# Substitutions in a nanobody against an Apple domain-containing protein

The target is an Apple domain-containing protein from Rotaria sp. Silwood2, possibly a single domain of it.

Target sequence: MIMSSMIDVEFRCPNASCYPLAKISVSRLLYCQTACLAQERCRTINFHQSNNLCELFAEVPDNNDTILANTGTVLMTIIDGTRVPFD

Starting nanobody, numbered sequentially along its chain: QVQLVESVGGLVQPGDSLRLSCAASGPTFSKYAFAWFRQVPGKEREFVSHILSKIFPMYADSVEGRFTISRDSAKRTVYLQMNTLAPEDTAAYYCAAIRKYSGFIFDEDDYASWGQGTLVTVSS

Computed backbone of the complex, before any changes:
């Protein structure tokens, strides 16, 4: 396991200097996860199942103010010290 | 500076399959992720597929379920298996290499190296 997940929540930026590294449309959570793992700056994703929206962030959730309830959304974060293994 | 050479494409009938390969030469195959893009003449190049590692392939919606990307470190080669081909898949196909963890998968400017392109034509 390379990322941890929380269901039915989303990451909320804590301030105006935080905003997504990218917003992409992908059909599967795995693709959202892959996009994040492929970019060293990415630490957190929101995947919105209802509209296939994948949001990538450099920040991590650090308190309850950065986590918002949102049914049908998956929040994932990079586990510290891990990256996709080489083949 | 990795160099990429695509296999010869082809002319096929709708419903046929075709497998493209992309031979990578130069330093350290394992430090790269690879992608396939395609371009219809007169249109913008579009993303087709990306592979970070054996367990992290990704596909554009238009090809998901029909195309399979894979990589073989021993042969230093990337493959695109294209099944159930349709006329709308007619394009020049390009393989591309991006250093792992260095950029965004969908941003063409983040790719370090590109193959010369190979034409796939699906008759109508």
């Amino acid at each position: 396991m390379i990322m941890s997940s929380m269901i039915d929540v989303e990451f909320r930026c804590p301030n105006a200097s935080c905003y997504p590294l990218a917003k992409i449309s992908v059909s599967r959570l795995l693709y959202c996860q892959t996009a994040c793992l492929a970019q060293e700056r990415c630490r957190t994703i929101n995947f919105h199942q209802s509209n296939n929206l994948c949001e990538l962030f450099a920040e991590v959730p650090d308190n309850n103010d950065t986590i918002l309830a949102n049914t049908g959304t998956v929040l994932m974060t990079i586990i510290d010290g891990t990256r996709v293994p080489f083949d | 500076q990795v160099q990429l050479v695509e296999s010869v494409g082809g002319l096929v009938q709708p419903g046929d399959s075709l497998r493209l390969s992309c031979a990578a030469s130069g330093p350290t195959f394992s430090k790269y992720a690879f992608a396939w893009f395609r371009q219809v003449p007169g249109k913008e190049r579009e993303f087709v597929s990306h592979i970070l590692s054996k367990i992290f392939p990704m596909y554009a919606d238009s090809v998901e379920g029909r195309f399979t990307i894979s990589r073989d470190s021993a042969k230093r080669t990337v493959y695109l298996q294209m099944n159930t081909l349709a006329p709308e898949d007619t394009a020049a196909y390009y393989c591309a290499a991006i250093r792992k963890y260095s950029g965004f998968i969908f941003d063409e400017d983040d790719y370090a190296s590109w193959g010369q392109g190979t034409l796939v034509t699906v008759s109508s």

Nothing here was measured: all structures and effects on binding are computed predictions.

## Y101R/F104Q

Q: What does Y101R/F104Q do in the nanobody's CDR3 loop?

A: The modelled interaction gets weaker, with no reliable pose. Y101 originally rests against target L37, A38, E40 and R83, and F104 against target L21, A22 and Q39. More polar replacements may suit these partly nonpolar patches poorly, though neither is tested alone. The starting design remains the baseline.

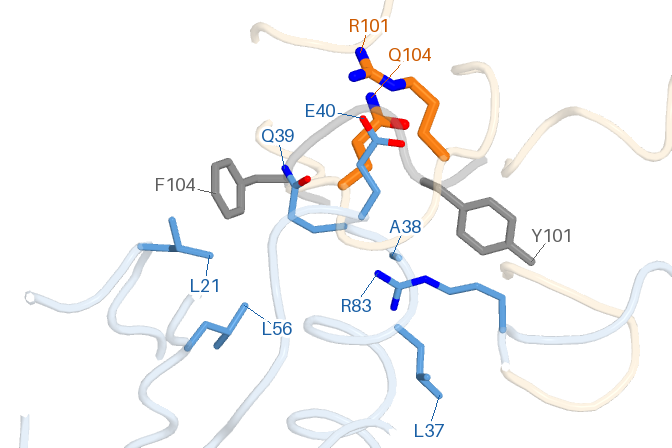
Y101R/F104Q overlaid on the earlier pose, with old side chains gray, new ones orange and target residues, including L21, L37 and Q39, blue. These views use one predicted model apiece and draw its polar contacts as dashes; the description keeps to bonds found in a majority of the models.

## I105W

Q: How does I105W, also in CDR3, fare?

A: Predicted binding is about unchanged. Tryptophan keeps isoleucine's contact with target A35 and reaches I24 and V26, but binder Y101 loses target L37. Gains and losses may cancel, and the baseline stays.

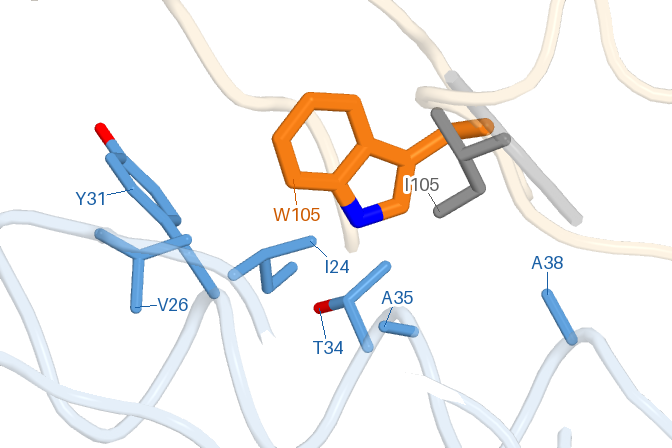
I105W with target I24, V26 and A35.

## L52Y/K100R

Q: What follows from L52Y in CDR2 with K100R in CDR3?

A: This design weakens the modelled interaction and has no dependable pose. L52 sits against target L37, A38 and V84, and K100 against target F86. Tyrosine might crowd leucine's nonpolar site, but the substitutions cannot be separated.

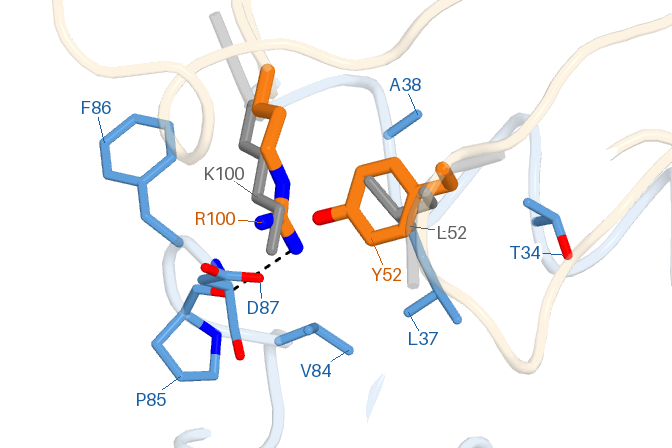
L52Y/K100R with target L37, A38, V84 and F86.

## G103N

Q: What happens with G103N in CDR3?

A: Predicted binding weakens, and the pose becomes uncertain. G103 only grazes target A38 and Q39, so glycine's small size or backbone freedom may be what matters.

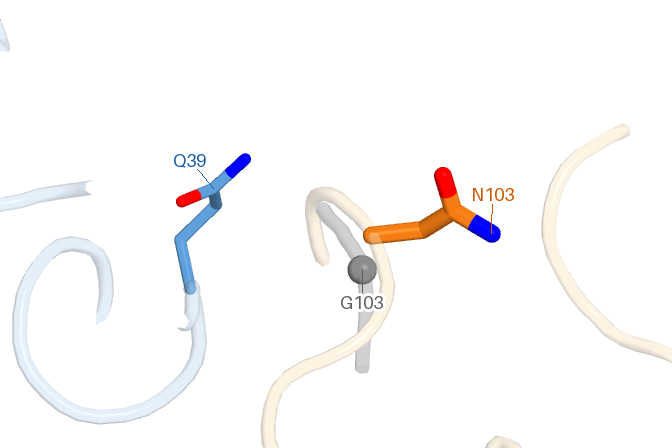
G103N beside target Q39.

## S53L/I105W

Q: And if S53L in CDR2 accompanies I105W?

A: The modelled interaction is weaker, without a trustworthy pose. S53 lightly brushes target V84 and D87, while I105 contacts target A35. Since I105W alone was neutral, the bulkier leucine, or the combination, is the likely cause.

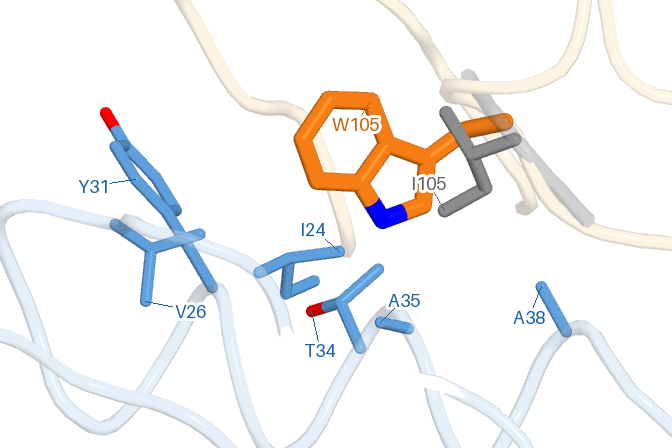
I105W with target I24, V26 and A35.

## F56V

Q: What is the effect of F56V in CDR2?

A: Binding is predicted to weaken, and the model cannot place the nanobody reliably. F56 spans a largely hydrophobic patch formed by target I2, L30, T34, L37 and V84. Valine is also nonpolar, but probably too short to cover it.

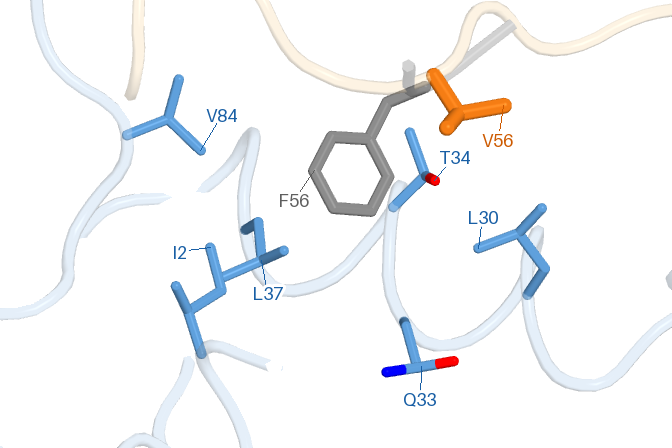
F56V with target I2, L30, L37 and V84.

## K100V

Q: How does K100V in CDR3 compare?

A: The modelled interaction holds roughly steady. Valine trades lysine's contact with target F86 for one with P85, suggesting that positive charge is dispensable here. The baseline is retained.

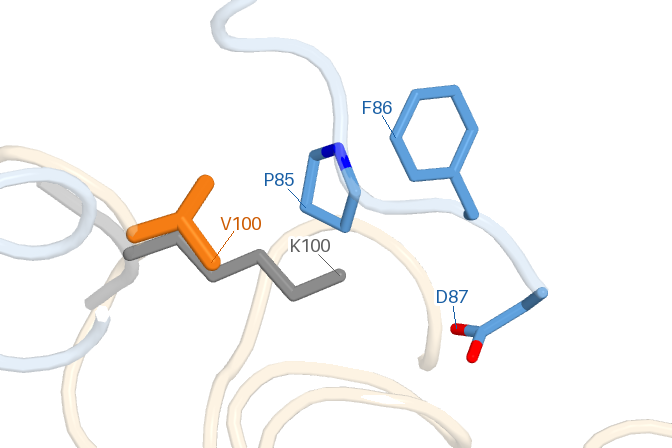
K100V with target P85, F86 and D87.

## K31E/M58W

Q: What comes of K31E in CDR1 with M58W in CDR2?

A: The pair gives a weaker modelled interaction and no settled pose. Binder K31 hardly reaches target F86, while M58 lies against Y31 and T34 on the target's helix. The charge reversal, the bulky ring or both could be responsible.

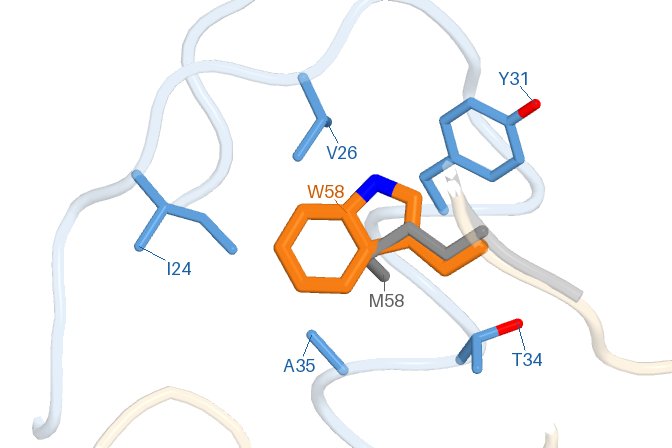
M58W with target Y31, T34 and A35.

## L52A/K100L

Q: Where does L52A/K100L lead?

A: To weaker predicted binding, with the pose in doubt. Alanine would offer less surface to target L37, A38 and V84, and leucine replaces the lysine against target F86. The tolerated K100V points suspicion toward L52A, without proving it.

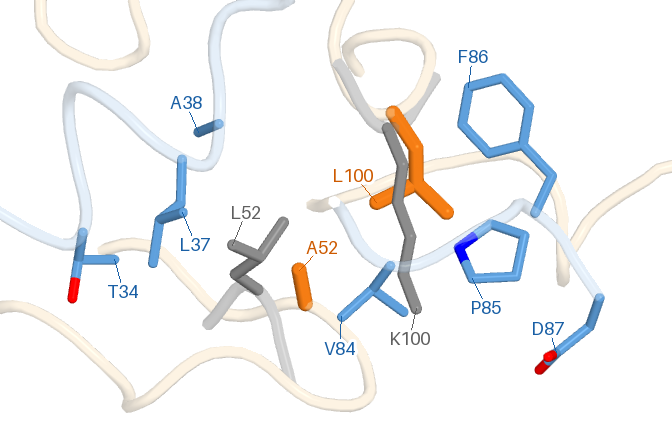
L52A/K100L with target L37, A38, V84 and F86.

## Y59R

Q: What does Y59R do in CDR2?

A: It weakens the modelled interaction, leaving no convincing pose. Binder Y59 only skims target Y31, so the contacts do not explain the loss.

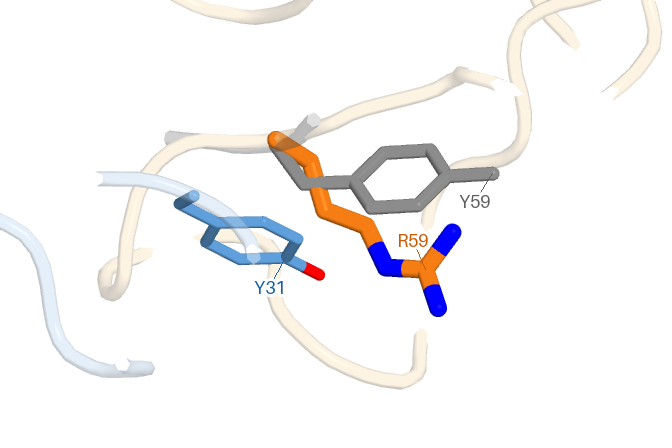
Y59R beside target Y31.

## F56T

Q: How does the design with F56T perform?

A: Predicted binding is weaker and its geometry unresolved. Threonine is small like valine and more polar, so it probably also leaves the patch around target I2, L30 and L37 poorly covered.

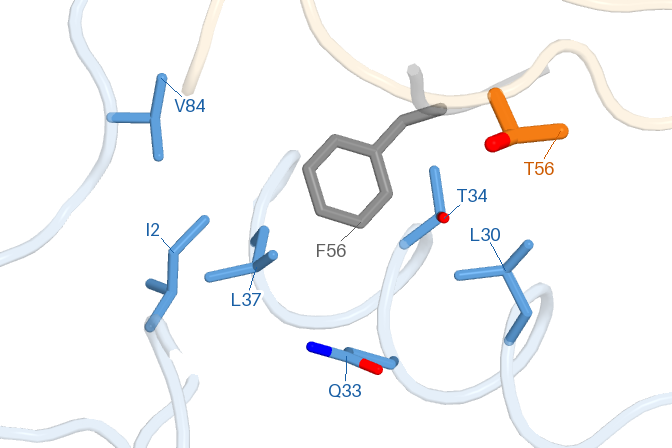
F56T with target I2, L30, L37 and V84.

## L52S/Y101H

Q: What results from L52S/Y101H?

A: The modelled interaction gets weaker, and no firm pose emerges. L52 and Y101 both contact target L37 and A38, so smaller, more polar replacements could strip cover from that helix. Their separate effects are unknown.

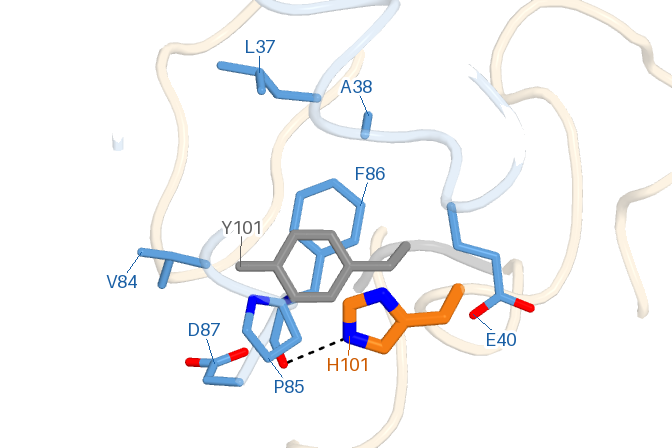
Y101H with target L37, A38, E40 and V84.

## G103M

Q: What about G103M?

A: Weaker binding is predicted, with an unreliable pose. Both polar asparagine and nonpolar methionine fare worse than glycine, suggesting that space or loop shape beside target A38 and Q39 matters more than polarity.

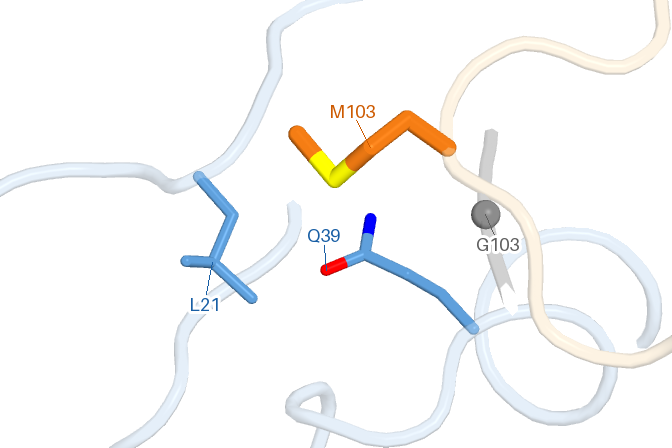
G103M with target L21 and Q39.

## L52N

Q: What does L52N do by itself?

A: The modelled interaction weakens, and placement is again uncertain. Asparagine is close to leucine in size, but its polar amide probably suits target L37, A38 and V84 poorly.

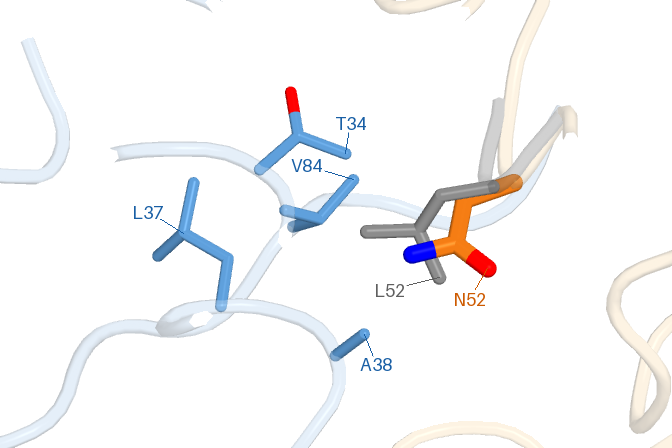
L52N with target L37, A38 and V84.

## I105P

Q: How does I105P fare?

A: The modelled interaction gets much stronger, making this design the baseline. Proline keeps target A35 and adds A38. Binder Y59, R99 and Y101 gain contacts with target Y31, F86 and V84, respectively, although binder M58 loses target T34 and binder R71 loses its salt bridge to target D87. Proline restricts the backbone and may hold CDR3 in a shape that fits the helix, something tryptophan's extra surface would not do.

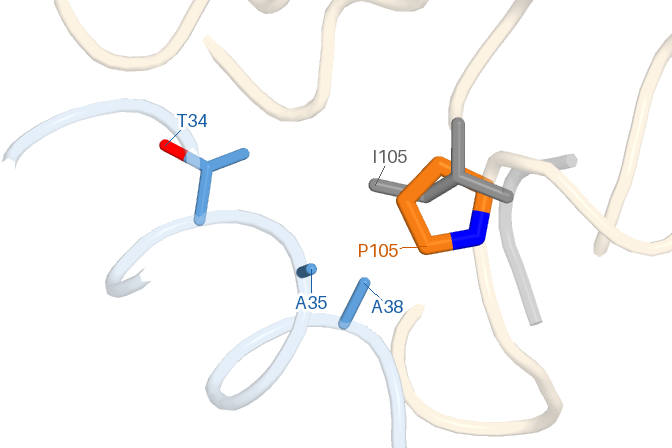
I105P with target T34, A35 and A38.

## F56H/F104P

Q: What does F56H/F104P do to this baseline?

A: Predicted binding becomes much weaker. Histidine keeps target L37 but loses I2, L30 and T34; proline keeps target Q39 but loses L21, A22 and L56. Binder S102 also loses its backbone hydrogen bond to target A38. Reduced hydrophobic cover is a plausible cause, though neither substitution is isolated. The pair is discarded.

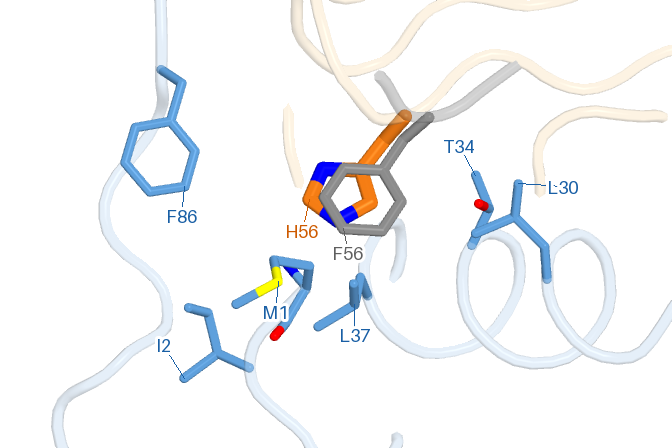
F56H with target I2, L30, T34 and L37.

## Y59G

Q: What happens with Y59G?

A: The modelled interaction strengthens greatly, and Y59G joins the baseline. Glycine gives up most of tyrosine's contact with target Y31, and binder R99 loses target F86. However, binder L52 gains target A38, while binder P57 meets target L30 and forms a backbone hydrogen bond to T34. Removing the side chain may let CDR2 settle against the helix, which the long arginine tried earlier might not allow.

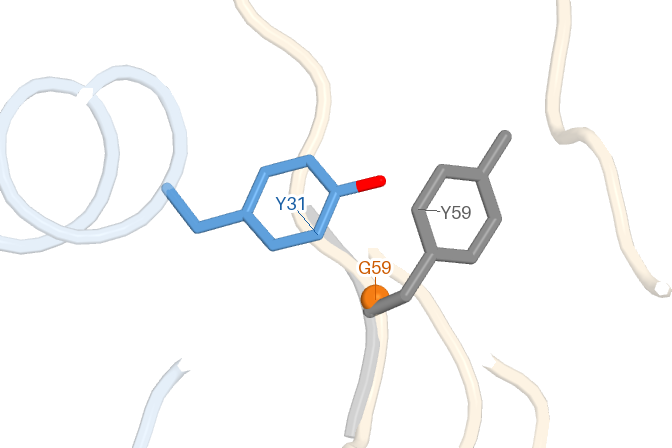
Y59G beside target Y31.

## P57L/D110G

Q: What follows from P57L in CDR2 with D110G in CDR3?

A: Predicted binding gets stronger, and both substitutions are kept. L57 retains the backbone hydrogen bond to target T34 but loses L30; binder position 110 has no lasting target contact before or after.

Binder Y101 gains target L37, F104 gains target A35, and G103 forms a backbone hydrogen bond with target A38. Meanwhile, binder L52 loses target A38, and D61 loses its hydrogen bond to the target's S27 backbone. The loops may have readjusted, but neither substitution can be credited alone.

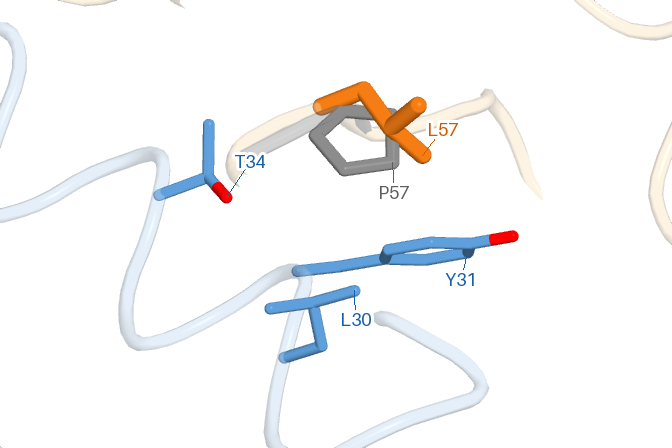
P57L with target L30, Y31 and T34.

## What the predictions favor

The best design carries P57L/Y59G/I105P/D110G. Its modelled interaction is much stronger than the starting design's, and its interface is confidently predicted.

Final sequence: QVQLVESVGGLVQPGDSLRLSCAASGPTFSKYAFAWFRQVPGKEREFVSHILSKIFLMGADSVEGRFTISRDSAKRTVYLQMNTLAPEDTAAYYCAAIRKYSGFPFDEDGYASWGQGTLVTVSS

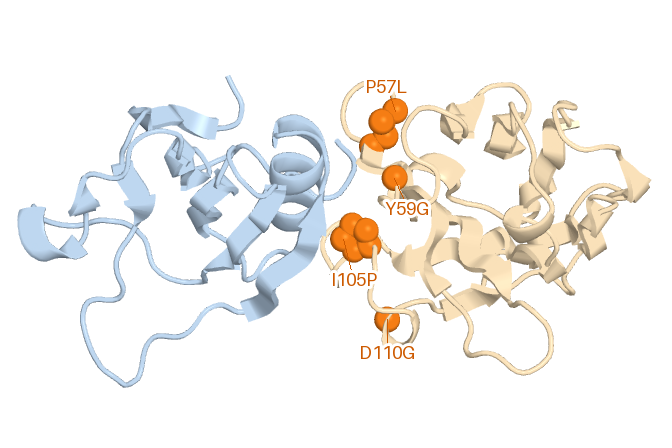
The final complex, with the target pale blue, the binder pale orange and side chains that differ from the start as orange spheres.

The predictions favor nonpolar cover along the target helix from L30 to A38, supplied by binder L52, F56, M58, Y101 and P105. Position 56 appears to need a large hydrophobic side chain, and position 52 a leucine-like one. Binder F104 and F106 extend this cover to target L21, A22, I24 and L56, although their individual contributions are untested.

Polar contacts complete the modelled interface. The backbone of binder residues 101 to 103 hydrogen-bonds to target A38, and Y101's also to E40. Framework E64 hydrogen-bonds to target S27 and Y31 and forms a salt bridge with R28. Binder K100 pairs with target D87, though valine was tolerated at position 100 in the starting design.

Loop shape seems to matter as much as added surface: the predictions favor proline at binder position 105 and glycine at 59 and 103. They argue against shrinking F56, making L52 polar, placing arginine at 59 or adding a side chain at 103.